# A helical minibinder on the surface of YhhL

The starting design is an 89-residue minibinder that lays two helices against YhhL, an uncharacterized protein from Escherichia coli.

Target sequence: MLINIGRLLMLCVWGFLILNLVHPFPRPLNIFVNVALIFTVLMHGMQLALLKSTLPKDGPQMTTAEKVRIFLFGVFELLAWQKKFKVKK

Starting design: SIPMTRAMLKTVDIINRLETKLAAKTLKELAGMLEEAEKSGDKKKAAETQMNIDITKFILAVNVYDHQAFPEILKEQLAEEEAAEAASN

Computed backbone of the complex, before any changes:
Amino acid sequence: MLINIGRLLMLCVWGFLILNLVHPFPRPLNIFVNVALIFTVLMHGMQLALLKSTLPKDGPQMTTAEKVRIFLFGVFELLAWQKKFKVKK
Amino acid sequence: SIPMTRAMLKTVDIINRLETKLAAKTLKELAGMLEEAEKSGDKKKAAETQMNIDITKFILAVNVYDHQAFPEILKEQLAEEEAAEAASN
């Protein structure tokens, strides 16, 4: 499974997003990267919210580490989570 | 919930459309800047512009995969929620 490659690639993207905050790229790249940061935060936030909403209320809650991984890795972490639960079910 | 999942799906579609449009505009502008730098013989500007093109393409490629996989996950979740509601009636 190539999920770990996706996680690595997503970390590289976060590197560019954060670098642009500290030392902005020239226009027009800085504008794209700023917008990409906003959209990535929104997308990963919605992905976390979706996963939290699918968990049973009477089951174990998500750990802080699990929340952080989803926020950082986005769909690559969602796919890993979905694969684990689909196999068990 | 069904309303939350539908709202997420609509929001994700809007974000993806805006992200794609901005990336296209950014790459078109950068391509024009590269052409001008090459015509003027400014090798440093050409190299910098090419690097900015490469960064834009990389961020776009990773984010497109992440952000376009999410609607498919949302569609699956919506179908499951609709089936569960129908089964409880």

The binder's first helix follows a nonpolar strip of the target, from L50 and M46 past F39 to F32 and P28. Its second helix covers target V13, F16, V75 and L78 and makes hydrogen bonds to target T40, H44, Q47 and Q82.

All structures and effects here come from computation, not from experiment. Each mutant is built on and compared with the working design, the best so far, and its changes are carried forward only if it improves on that design.

## The second helix and its neighbors

Q: What do N63H and Y65F do in the binder's second helix?

A: They are predicted to be tolerated, without benefit. H63 keeps the hydrogen bond to target T40 and adds contact with A36, while F65 reaches beyond target F76 to V75 and L79. Extra contacts need not mean improvement, and the working design stays.

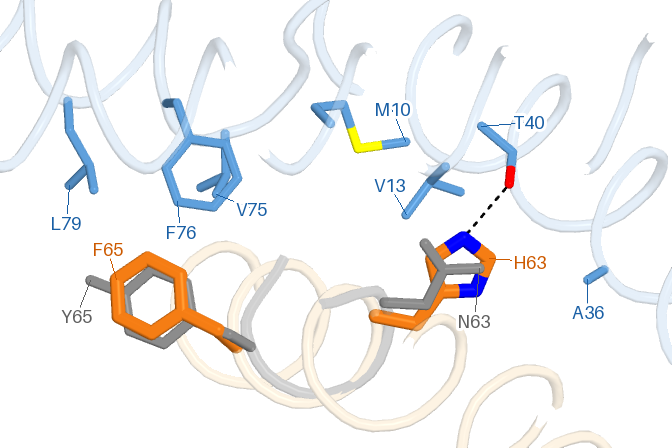
N63H and Y65F near target T40 and F76, with old side chains gray, new ones orange and target residues blue. Dashes in these pictures mark polar contacts in a single prediction; the discussion ignores those that don't recur across predictions.

Q: What about two aromatic rings, E19Y and D66W?

A: This mutant is expected to be a weaker binder. Y19 adds target F32 and A36 to its F39 contact, but W66 loses aspartate's hydrogen bonds to target H44, Q47 and the V75 backbone. Binder N63 also loses its bond to target T40, suggesting that tryptophan crowds this polar site.

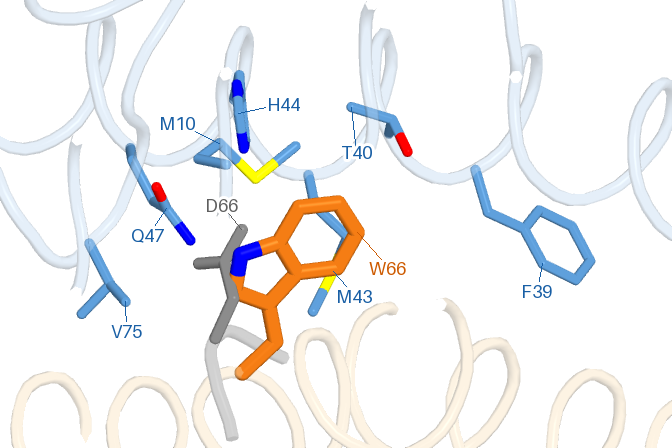
D66W with target T40, M43 and H44.

Q: Suppose two nonpolar residues grow, through V12L and I59F?

A: The predicted effect is negative. L12 touches target M43 and M46, as valine does. F59 spreads from target F16 and F32 onto V13, L17, V33 and A36, but binder I55 and F58 lose contacts, so the ring may displace its neighbors.

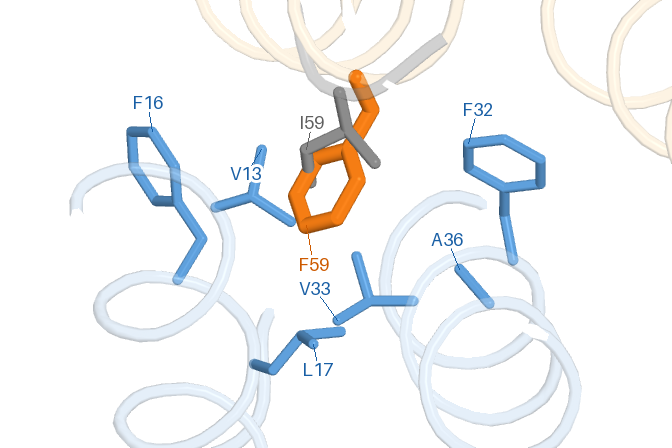
I59F among target F16, F32 and A36.

Q: How do N52D, A61G and D66E fare together?

A: They are expected to reduce affinity. The binder sits differently: residue 52 leaves target L29 for Q82 and K86, and residue 66 loses its hydrogen bonds and only grazes target M10. Position 61 has no steady target contact either way, though glycine could loosen the helix.

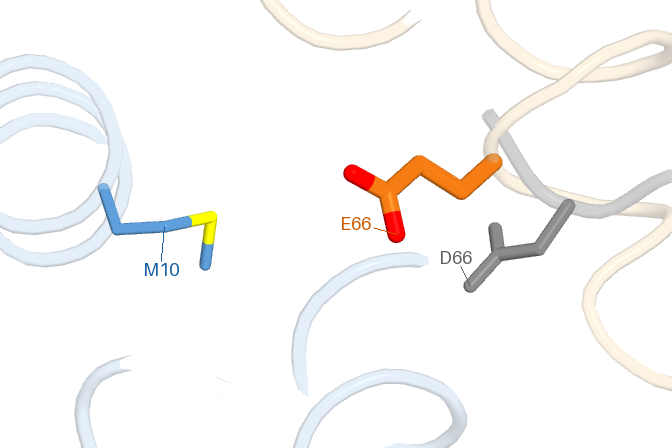
D66E near target M10, with the old binder laid onto the new pose.

Q: What follows from D66N with F70S?

A: The pair is predicted to be harmful. N66 preserves the hydrogen bonds and adds one to the target F73 backbone. S70 bonds to target Q47 but gives up phenylalanine's packing against target M46, L50 and L78, the likelier source of the cost.

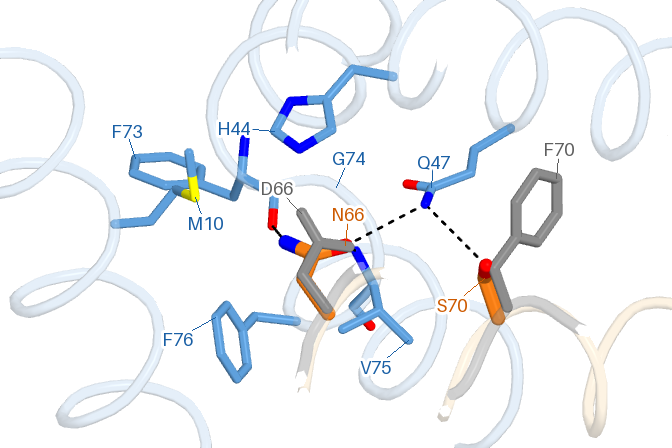
D66N and F70S with target H44, Q47 and F73.

Q: What happens with A23L and V62W?

A: The mutant is expected to be a weaker binder. L23 still meets target F32, while W62 trades target L9 for T40. Binder T56 and I59 lose contact with target F32 and F16, respectively, perhaps because the large ring shifts the helix.

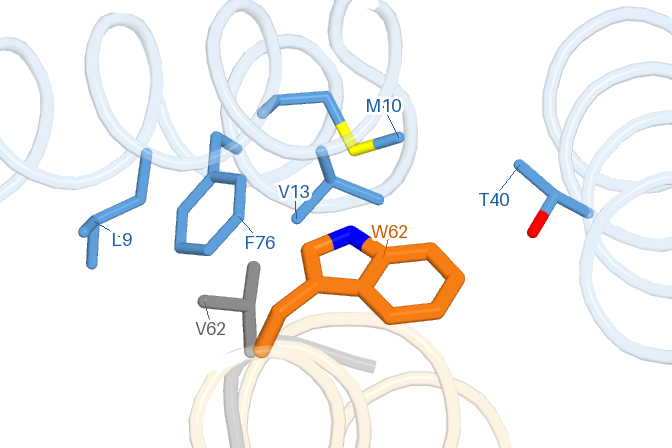
V62W beside target M10, V13 and T40.

## Around target P28 and along the central face

Q: What if E29L, M33I and D66I bring in branched nonpolar side chains?

A: They are predicted to be harmless, but bring no gain. Binder L29 stays on target P28, which I33 now only brushes. I66 exchanges its hydrogen bonds for contact with target F76, and binder H67 picks up target H44 and V75, possibly compensating.

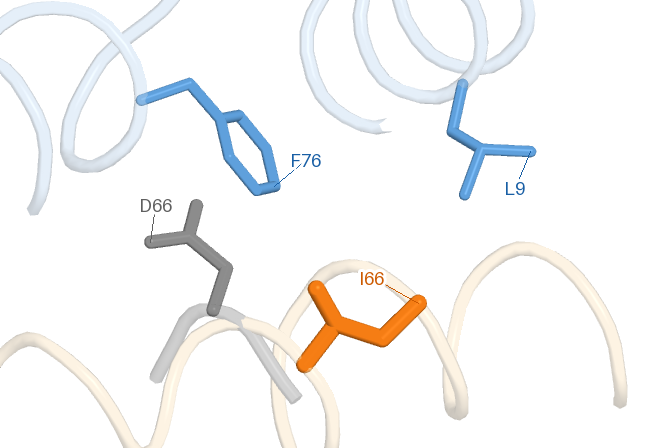
D66I near target L9 and F76, with the old binder laid onto the new pose.

Q: How does the binder take M4H and I59Q?

A: The pair is predicted to be severely damaging. No reliable placement emerges, so new contacts cannot be read. In the working design M4 hardly reaches target S53, whereas I59 rests on target F16 and F32, where a polar amide is plausibly costly.

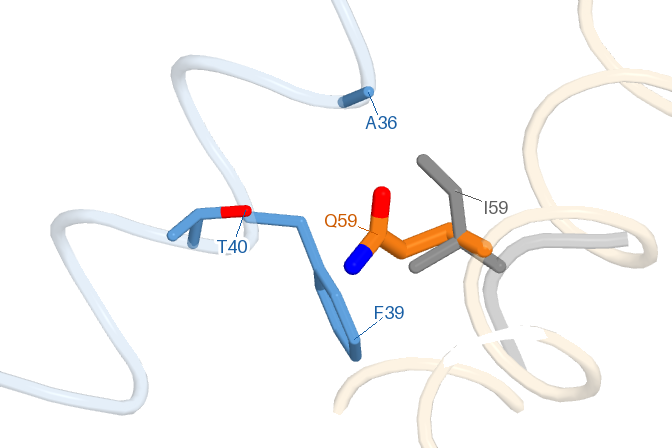
I59Q with target A36, F39 and T40, the old binder laid onto the new pose.

Q: And aromatics at binder positions 29 and 52, E29F and N52Y?

A: Their predicted effect is negative. F29 keeps target P28, and Y52 extends from target L29 to F25 and P26. However, binder L30 and I55 lose target P28 and L29, respectively, so the rings may compete with existing packing.

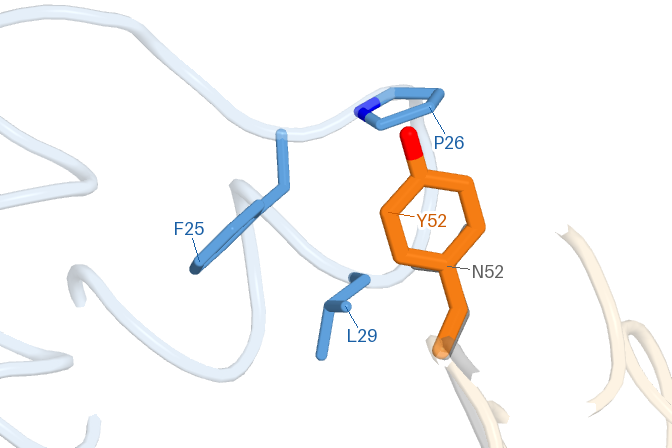
N52Y beside target F25, P26 and L29.

## Around target H44 and Q47

Q: What does D66I do when paired with L74T?

A: The combination is predicted to be tolerated, and the working design stands. I66 again moves to target F76 while binder H67 bonds to target H44. The shorter T74 nearly loses target L50, with no evident net cost.

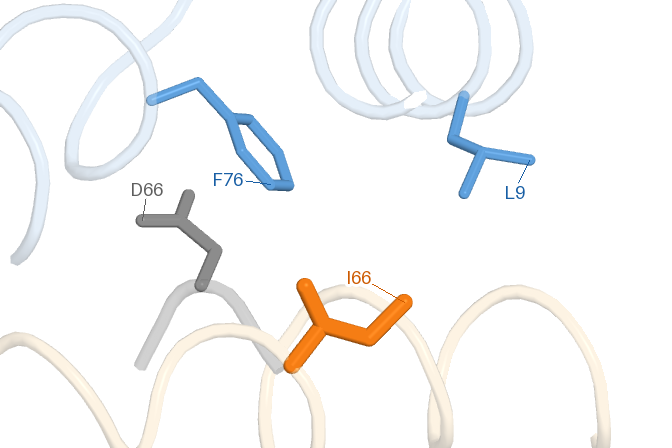
D66I with target L9 and F76, the old binder laid onto the new pose.

Q: What comes of T11I and F70M?

A: They are expected to enhance affinity, and this mutant becomes the working design. I11 keeps threonine's contact with target M46, and its greater hydrophobicity may suit that methionine. M70 lies against target M43 and Q47, covering less than phenylalanine does. Neither change can be credited separately.

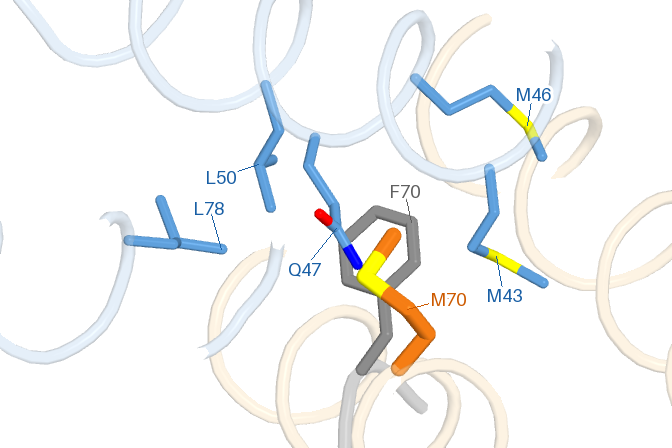
F70M among target M43, M46 and Q47.

Q: On that background, what about N63H with D66E?

A: This mutant is expected to be a stronger binder, and both changes are kept. H63 adds target A36 while holding the T40 bond. E66 retains aspartate's hydrogen bonds, and its longer chain reaches target M43. Both changes appear in earlier mutants without a gain, so context seems to matter.

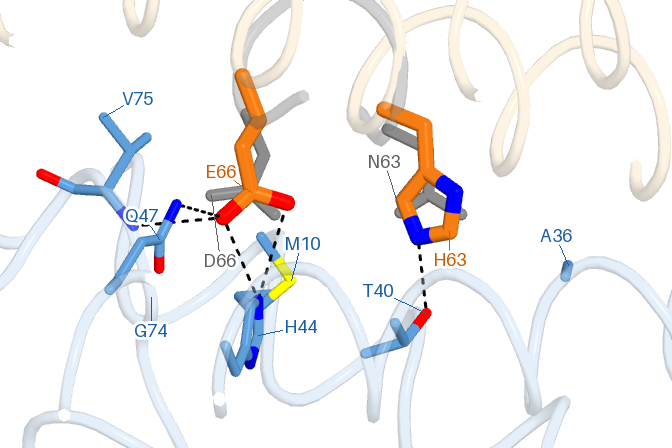
N63H and D66E with target A36, T40, H44 and Q47.

Q: Where do I59L and V62E lead?

A: They are expected to reduce affinity sharply. L59 keeps target F16 and F32 and adds V13. E62 keeps target V13 but loses M10, and placing a charge on this nonpolar patch is the more plausible problem.

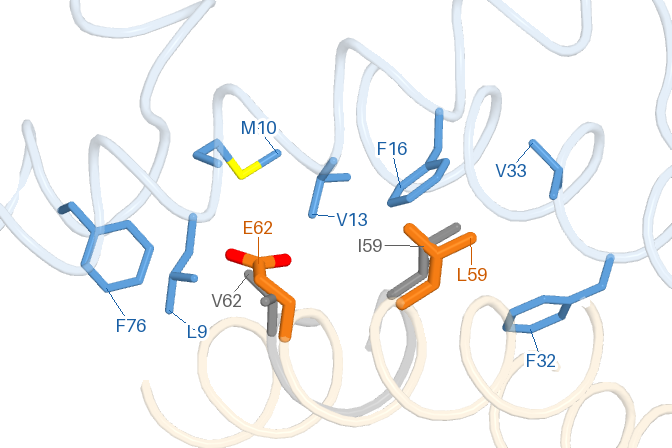
I59L and V62E near target M10, V13, F16 and F32.

Q: What happens with N52W and E66Y?

A: The predicted effect is strongly negative. W52 adds target F25 and P26 to its L29 contact. Y66 still bonds to target Q47, but no longer to H44 or the V75 backbone. Binder M8 and V12 lose packing too, hinting that the added bulk disturbs the wider fit.

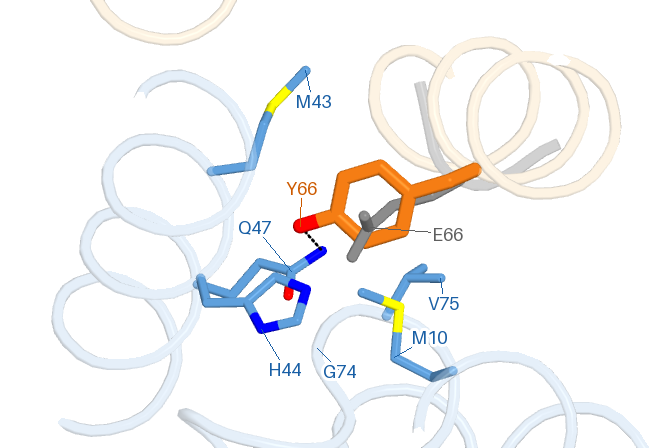
E66Y among target H44, Q47 and V75.

## Around target M43, L50 and L78

Q: What if H63N and M70F restore two starting residues?

A: The predicted effect is neutral, so neither is kept. N63 loses the bond to target T40 and only skims the surface, while F70 adds target M43, M46 and L50 to Q47 and L78. A loss and a gain may cancel.

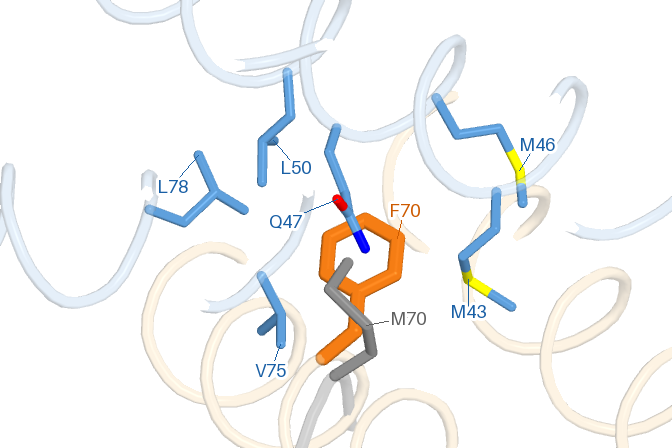
M70F with target M43, M46, L50 and L78.

Q: And M70F with V12T and Y65F instead?

A: This set is predicted to be advantageous and gives the new working design. F70 makes the same broad contacts, now with H63 in place. F65 adds target L79 to F76, while T12 keeps target M43 but loses M46. The wider aromatic packing probably helps, though no change is isolated.

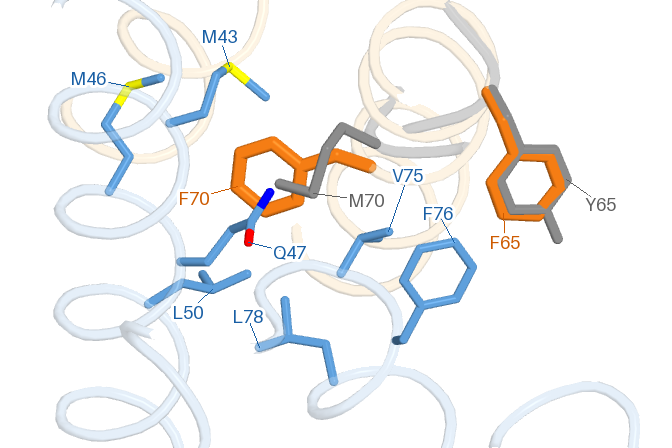
M70F and Y65F near target M46, L50, F76 and L78.

Q: How do I15M and F70H fare?

A: They are predicted to be very harmful. M15 meets target F39, L42 and M43 just as isoleucine does. H70 retains only target Q47, suggesting that a smaller, polar ring cannot replace phenylalanine against the surrounding methionines and leucines.

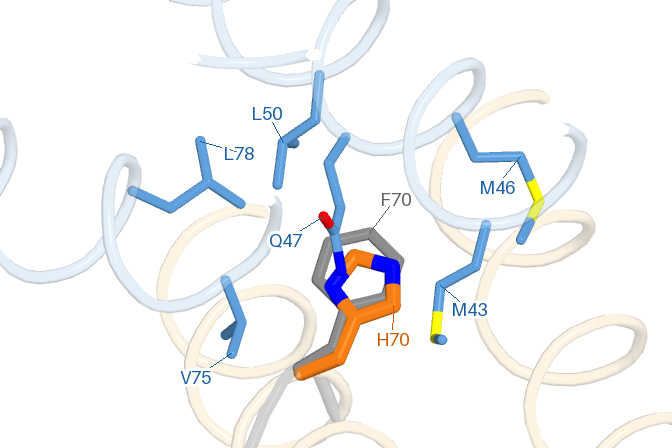
F70H among target M43, Q47, L50 and L78.

Q: What do T12I, D54G and E66D do together?

A: The mutant is expected to be a much weaker binder. I12 still touches target M43, D66 keeps the hydrogen bonds, and position 54 has no steady target contact, so these contacts explain little. Binder M8 and E19 lose some packing, and glycine may destabilize the second helix.

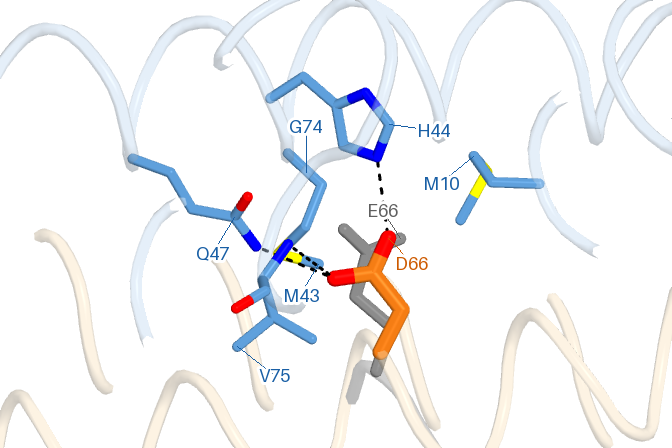
E66D with target H44, Q47 and V75.

## The whole interface

The best design carries T11I, V12T, N63H, Y65F and D66E, with F70 restored. It is expected to be a much stronger binder than the start, and its interface is modelled with confidence.

Final design: SIPMTRAMLKITDIINRLETKLAAKTLKELAGMLEEAEKSGDKKKAAETQMNIDITKFILAVHVFEHQAFPEILKEQLAEEEAAEAASN

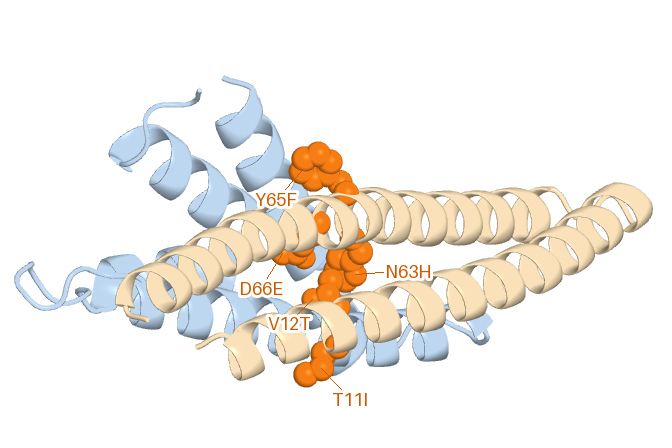
The final complex, with the target pale blue, the binder pale orange and side chains that differ from the start as orange spheres.

The predictions favor a broad nonpolar face around a small polar center. On the first helix, binder M8, I11, I15 and L22 cover the target strip from L50 to F32. On the second, binder F58 and the compact, nonpolar I59 and V62 cover the patch around target V13 and F16. Phenylalanine suits binder position 65, and position 70 favors a sizable nonpolar side chain, phenylalanine or methionine.

At the center, the favored pair is binder H63, bonding to target T40, and binder E66, bonding to target H44, Q47 and the V75 backbone, although isoleucine at 66 is tolerated in the starting design.

Because every mutant combines changes, the cautions are inferences. The predictions disfavor mutants with polar or aromatic side chains at binder positions 59 and 62, large rings at 52 and 66, serine or histidine at 70, or glycine within the second helix.